# Mutating a nanobody against holo-[acyl-carrier-protein] synthase

Our target is holo-[acyl-carrier-protein] synthase from Proteocatella.

Here is the target sequence: MAVFGVGTDIIEIERISDILSRGDRFLDRVLTANEREYLRERGMKHESVASMWCAKEAVAKALGTGIRGFEMKDIEIIHDDLGKPAVLLHSGASETAERLGAGSILLSISHCRQYAVAMCVIEKREGAL

And here is the starting nanobody, numbered straight along its chain: QVQLQESGGGLVQAGGSLRLSCAASGTNVRINYVGWYRQAPGKEREFVAAIYGRGTTNYADSVKGRFTISRDNAKNTVYLQMNSLKPEDTAVYYCAVLELNDWNLNRPAYWGQGTQVTVSS

Predicted complex (target, then binder):
Amino acid sequence: MAVFGVGTDIIEIERISDILSRGDRFLDRVLTANEREYLRERGMKHESVASMWCAKEAVAKALGTGIRGFEMKDIEIIHDDLGKPAVLLHSGASETAERLGAGSILLSISHCRQYAVAMCVIEKREGAL
Amino acid sequence: QVQLQESGGGLVQAGGSLRLSCAASGTNVRINYVGWYRQAPGKEREFVAAIYGRGTTNYADSVKGRFTISRDNAKNTVYLQMNSLKPEDTAVYYCAVLELNDWNLNRPAYWGQGTQVTVSS
């Protein structure tokens, strides 16, 4: 299968802790209501917030545009019953991915005590040039 | 291969209720997104409601508070409870699913055959 793009991101969980200590602006700008609920159900753990941030960054990098023409909340991270992450795109992010011919989006997320990391692979959409 | 079968449509008076069902088979147990869409005669198909992930729901503004989407994972079935029905809810209702790892809510890959809902005044 042809690859459209690859993206990775890594962040110190402490950086997320510091950002969250300054208020809710980060959460309001970055997370959808559904993502906030998912995190609240899990105690709003800083490693989980950092993981979600990394996931969104990895997707944005894989698209190759950065956050140009859309917001980070337009990239929504969802999880199935087994906890496997997947991606939905909304608004400007959806429009950008469609215009660029992005196909399937594959995502992996991991963390340790100090860091969160995410990797995203985007396949070319079938029939795209 | 995903196969979708809608049921539960029919004729109902305004203010009444109907419950639609969408039974899914094939690659169904790990479907990330199941949505309901509707198409009135001469109009474009429009989004109604979706359930995805661990049970997260979304609704079109026109149906919020009146329609409820739910899922029974044991039966691989998604339901749309439609209350306080109005004549403008008259349409063919389709369930649809995203292909695995697809991100585009506006272009689901697999569609059911549809079930007619008619709301008389």

Every structure and binding outcome you will meet here is computed, not measured.

## Round 1: G53N and L105F

The predicted outcome of G53N with L105F is a large loss in target engagement. In the starting binder, G53 of CDR2 just grazes the target's H79, D80 and D81, while L105 of CDR3 rests against the target's L88. The variant cannot be placed reliably on the target. Both mutations add bulk, so crowding is plausible, but we cannot tell which matters. The starting design remains the current lead.

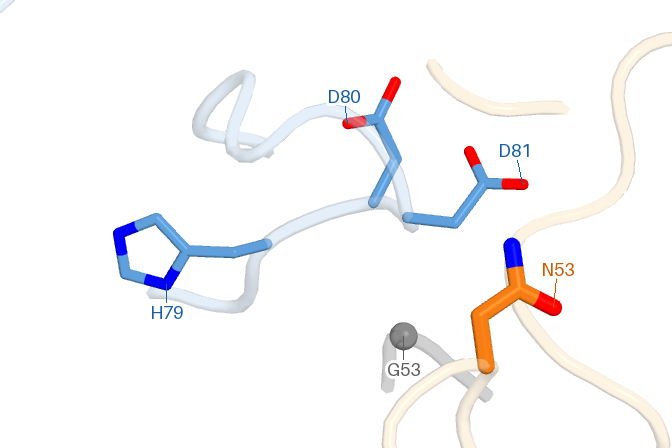
G53N beside the target's H79, D80 and D81, with the old side chain in gray, the new one in orange and target residues in blue. Dashes in these pictures mark polar contacts in a single prediction; the description keeps to bonds found in a majority of the models.

## Round 2: W103A

With W103A, predicted binding comes out far weaker than for the current lead. This CDR3 tryptophan nestles among the target's L88, L89, S94, A97, E98, A102 and I105, and hydrogen-bonds to the backbone of L89 and G103. With alanine, no dependable binding position emerges. A methyl group presumably cannot fill the space of an indole ring, so we keep the tryptophan.

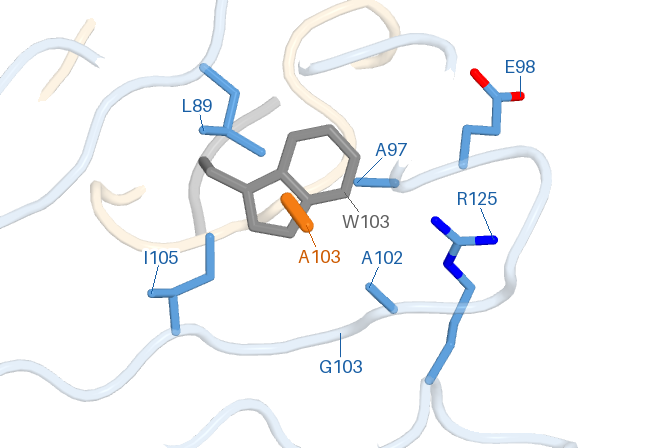
W103A with the target's L89, A97, E98, A102, G103 and I105.

## Round 3: G55R

If you make G55R in this binder, predicted binding goes up. The CDR2 glycine has no lasting contact, whereas arginine forms a salt bridge with E41 on a target helix. A long, positive side chain reaching an unused share of this acidic surface is the likely benefit.

Its neighbors adjust too. The binder's Y52 gives up the target's N34 and L88 for H79 and D80, and the binder's R54 leaves Y38 and gains a backbone hydrogen bond to D81. This variant becomes the current lead.

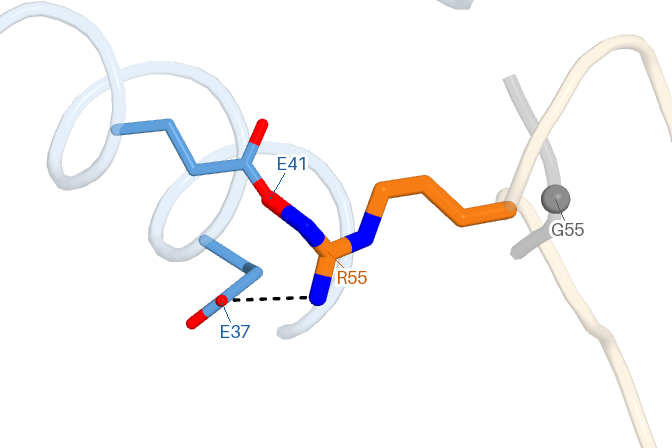
G55R with the target's E37 and E41.

## Round 4: N58H and D102E

Give the binder N58H and D102E, and it is expected to bind more strongly. In CDR2, N58 only skims the target's N34, E76, L88 and H90, but histidine lies against E76 and hydrogen-bonds to it. In CDR3, position 102 merely brushes the target's V87 and L88 both before and after.

Meanwhile, the binder's W103 gains a hydrogen bond to the backbone of the target's A102, its N101 loses touch with L106, and its N104 loses a hydrogen bond to E98. The histidine offers the more visible explanation, but neither mutation is tested alone. Both join G55R in the current lead.

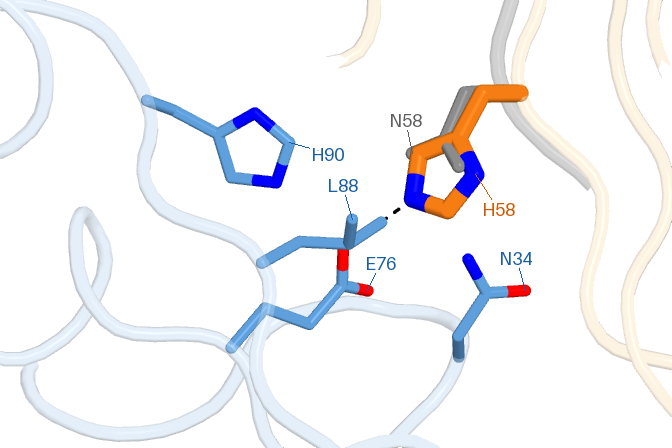
N58H with the target's N34, E76, L88 and H90.

## Round 5: G53N and N104G

With G53N and N104G introduced, the modelled affinity falls sharply. The binder's G53 sits lightly by the target's H79, D80 and D81, and its N104, in CDR3, by S94 and E98. The variant has no trustworthy placement, which such faint contacts hardly explain. Adding or removing glycine may alter the shapes these loops can adopt. G53N has now appeared in both this setback and the first, though never alone, and we keep the current lead.

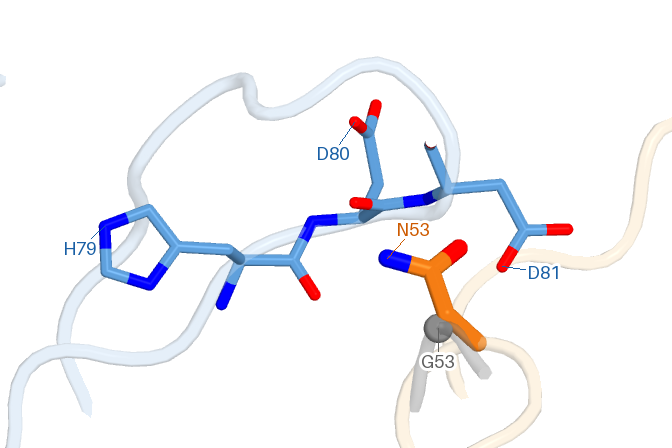
G53N near the target's H79, D80 and D81, with the variant overlaid on the earlier design's pose.

## Round 6: N101G and W103S

In the N101G and W103S variant, the predicted interaction is weakened. Glycine at CDR3 position 101 keeps the backbone hydrogen bond to the target's I105 but loses contact with S104. Serine at 103 retains the backbone bond to the target's L89 and still touches L89 and I105, but loses the rest of tryptophan's contacts.

The binder's H58 picks up L88 and its N104 regains E98, apparently without making up the difference. Notice that backbone bonds can survive while the packing around them goes. Neither mutation is kept.

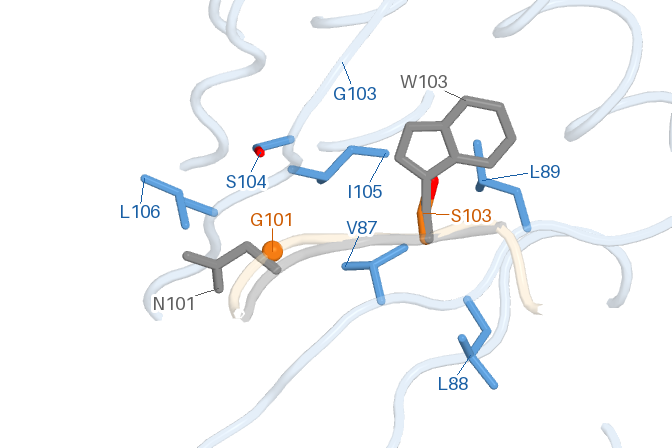
W103S and N101G with the target's L88, L89, G103, S104 and I105.

## Round 7: R30A and R107E

The computed outcome of R30A with R107E is a loss in engagement. R30, in CDR1, forms a salt bridge with the target's D81, which alanine cannot do. R107, in CDR3, pairs with the target's E98, despite lying near the positive R125. Glutamate instead puts one negative charge beside another.

Elsewhere, the binder's E102 gains a hydrogen bond to the target's S104, its N101 shifts from S104 to L106, and its W103 loses the bond to A102. The missing salt bridges are the likely cost, though we cannot apportion it. Both arginines stay.

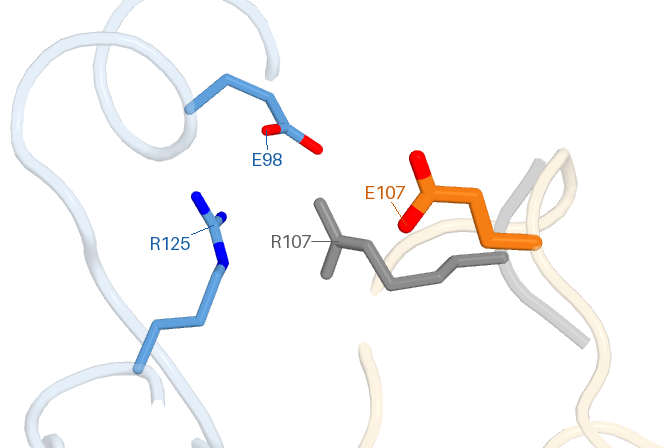
R107E with the target's E98 and R125.

## Round 8: N104V and R107Y

With N104V and R107Y, predicted binding comes out much weaker than for the current lead. The binder's N104 makes only glancing contact with the target's S94 and E98, while R107 supplies the salt bridge to E98. The variant finds no convincing position on the target. Tyrosine cannot replace the charge, and the branched valine might also strain the loop, so either could contribute. We drop both.

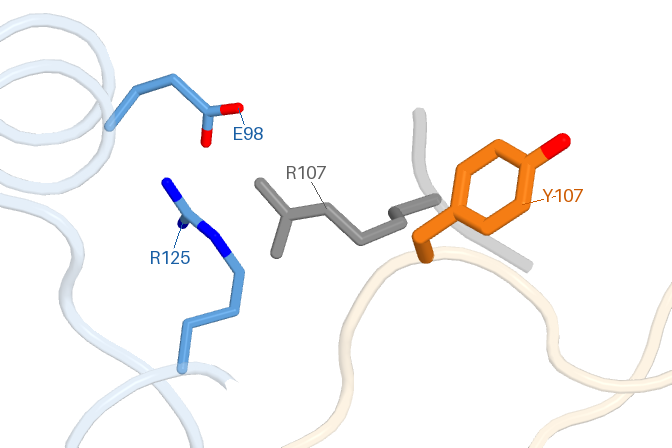
R107Y near the target's E98 and R125, with the variant overlaid on the earlier design's pose.

## Round 9: N101G and W103A

If you make N101G and W103A together, predicted binding goes down steeply. The binder's backbone still hydrogen-bonds to the target's I105 and L89, and alanine touches both residues. But the tryptophan's contacts with S94, A97, E98, A102 and G103 disappear, as does the asparagine's with S104. This fits round 2, and suggests that backbone pairing cannot substitute for the ring. The current lead stands.

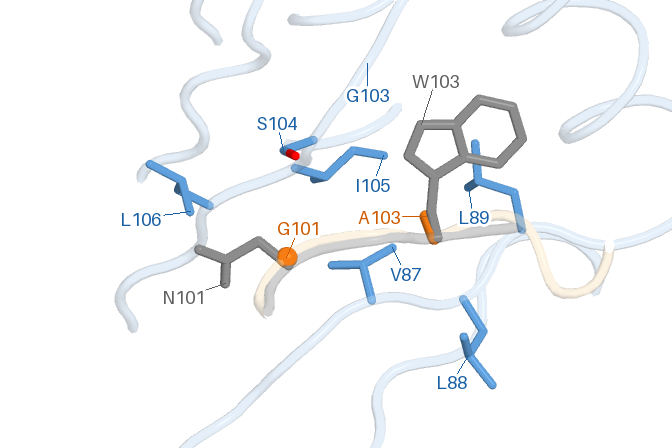
W103A and N101G with the target's L88, L89, G103, S104 and I105.

## Round 10: W103S

Edited by W103S alone, the binder is expected to bind far less strongly. Serine touches only the target's I105, and even the backbone bond to L89 is gone. The binder's H58 gains L88, while its N101 loses S104. So replacing the tryptophan is enough for a large predicted loss. The contacts do not clearly explain why adding N101G softens it in round 6, although the L89 bond survives there. We keep W103.

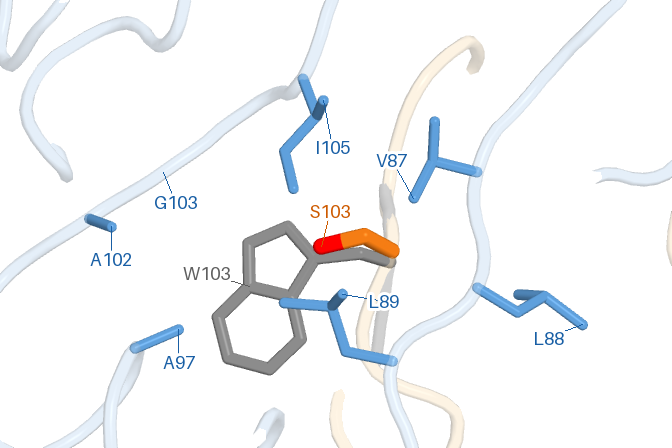
W103S with the target's L89, A97, A102, G103 and I105.

## Round 11: R107L

With R107L introduced, the predicted affinity falls a long way. Leucine cannot form the arginine's salt bridge to the target's E98, and no reliable complex emerges. This single mutation suggests that the bridge is worth having even with the target's R125 nearby. Charge may not be the whole story, since the pair containing R107E costs less, a difference the contacts leave unexplained. The arginine stays.

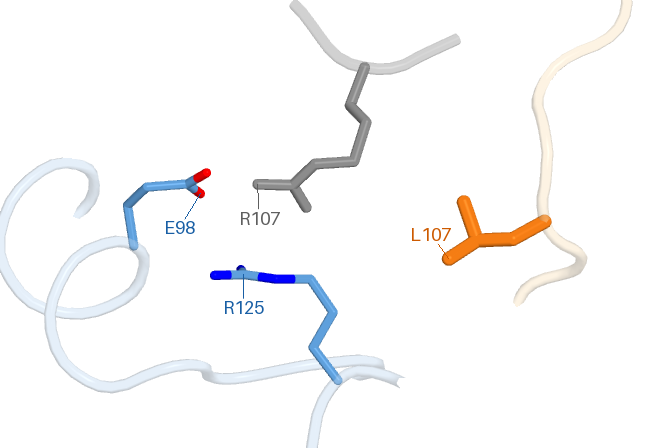
R107L near the target's E98 and R125, with the variant overlaid on the earlier design's pose.

## Round 12: N101D

In the N101D variant, the modelled interaction is weakened. Aspartate keeps the backbone hydrogen bond to the target's I105 but leans on L106 instead of S104, and the binder's W103 loses its bond to the target's A102. The two side chains are nearly the same size, so perhaps the new charge sits poorly against this strand and nudges the loop. We retain asparagine.

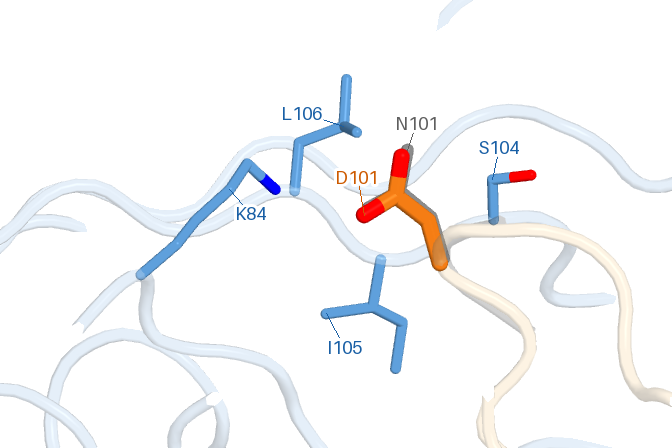
N101D with the target's K84, S104, I105 and L106.

## Round 13: H58R and L105K

The predicted outcome of H58R with L105K is a heavy loss. Arginine at 58 gives up histidine's hold on the target's E76 and only grazes L88 and H90, so an opposite charge does not guarantee a salt bridge. Lysine at 105 loses leucine's contact with the target's L88 and finds no stable partner.

The binder's N101 and W103 also lose their bonds to the target backbone at I105, L89 and A102. That suggests CDR3 is loosening, though we cannot assign the cause to either mutation. Neither goes forward.

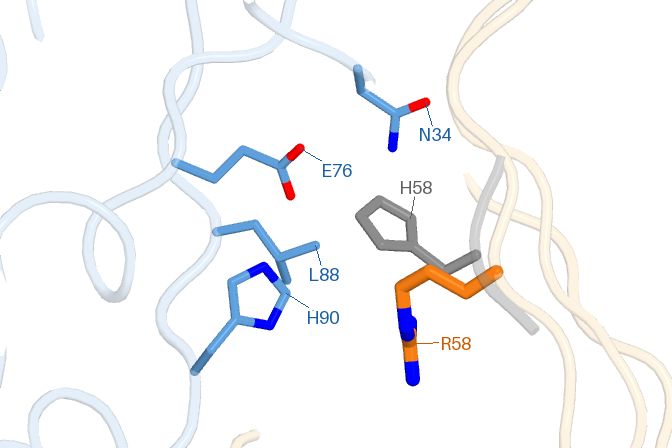
H58R with the target's N34, E76, L88 and H90.

## Round 14: Y52P

With Y52P, computed binding comes out weaker than for the current lead. This CDR2 tyrosine lies along the target's I78, H79 and D80, whereas proline touches L88 instead. The binder's R54 trades its backbone bond with D81 for one with H79, its H58 loses packing against E76, and its W103 loses the bond to A102. Proline probably covers this strand less well and may reshape the loop, so tyrosine stays.

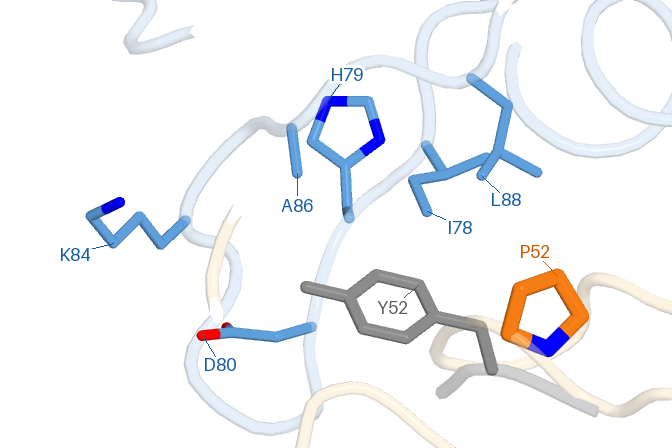
Y52P with the target's I78, H79, D80 and L88.

## Round 15: R55N and W103M

If you make R55N and W103M, predicted binding goes down dramatically. In the current lead, R55 forms salt bridges with the target's E37 and E41, and W103 fills the site around L89 and I105. The variant cannot be positioned with any certainty. Asparagine lacks the charge and reach, while methionine, though hydrophobic, lacks the flat ring and its hydrogen-bond donor. With both changed, we cannot judge methionine alone, and we keep neither.

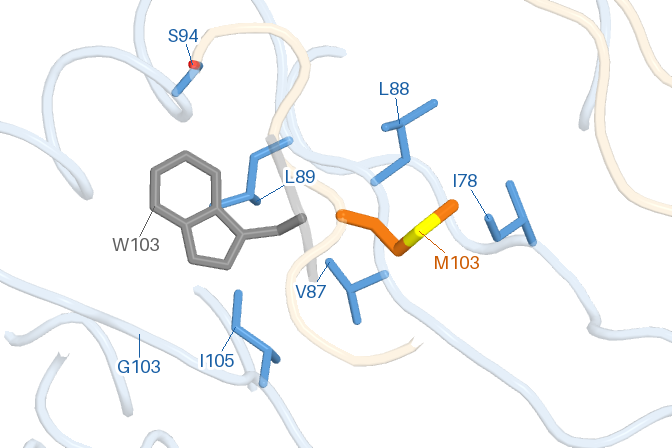
W103M with the target's L88, L89, S94, G103 and I105.

## Round 16: Y52E

Edited by Y52E, the binder is predicted to bind much less strongly. Glutamate loses tyrosine's contacts with the target's I78 and H79, keeping only D80, another acid. The whole binder shifts, its T56 leaves the target's N34, and its W103 loses the bond to A102. As with proline, losing the aromatic ring probably hurts, and charge repulsion may add to the cost. The mutation is not kept.

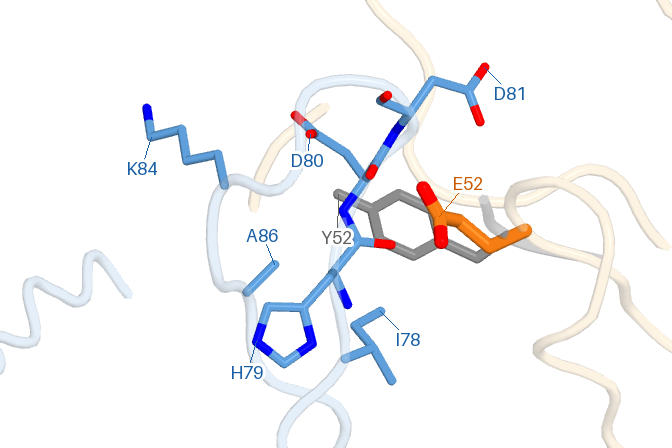
Y52E with the target's I78, H79, D80 and D81.

## The final design

The best design overall is the one from round 4, carrying G55R, N58H and D102E. It is predicted to bind far better than the start, with a confidently modelled interface.

Here is its sequence: QVQLQESGGGLVQAGGSLRLSCAASGTNVRINYVGWYRQAPGKEREFVAAIYGRRTTHYADSVKGRFTISRDNAKNTVYLQMNSLKPEDTAVYYCAVLELNEWNLNRPAYWGQGTQVTVSS

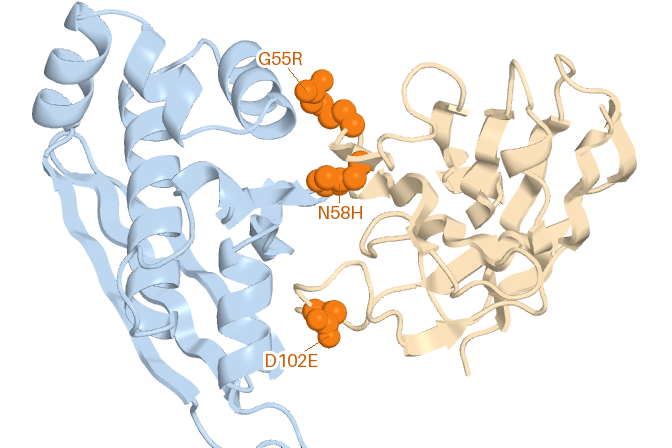
The whole final complex, with the target in pale blue, the binder in pale orange and side chains that differ from the start as orange spheres.

## What this target wants

So what do the predictions favor? In CDR3, they favor tryptophan at 103, filling the site between the target's L89, I105 and the helix bearing A97 and E98. Around it, they favor neutral asparagine at 101, whose backbone pairs with the target's I105, and arginine at 107, facing E98.

In CDR2, they favor aromatic tyrosine at 52 along the target's I78 to D80, and arginine at 55, reaching E37 and E41. Histidine at 58 against the target's E76, leucine at 105 against L88 and arginine at 30 against D81 also look suitable, though each is changed only in pairs. The binder's Y33 against I78 and L88, and its framework R71 against D81, contribute untested contacts.

The predictions argue against small residues at 103, proline or glutamate at 52, aspartate at 101 and giving up arginine at 107. More tentatively, they suggest leaving glycine at 53. Overall, they favor a binder that fills the hydrophobic site, preserves its backbone pairing and meets the surrounding acids with well-placed positive charges.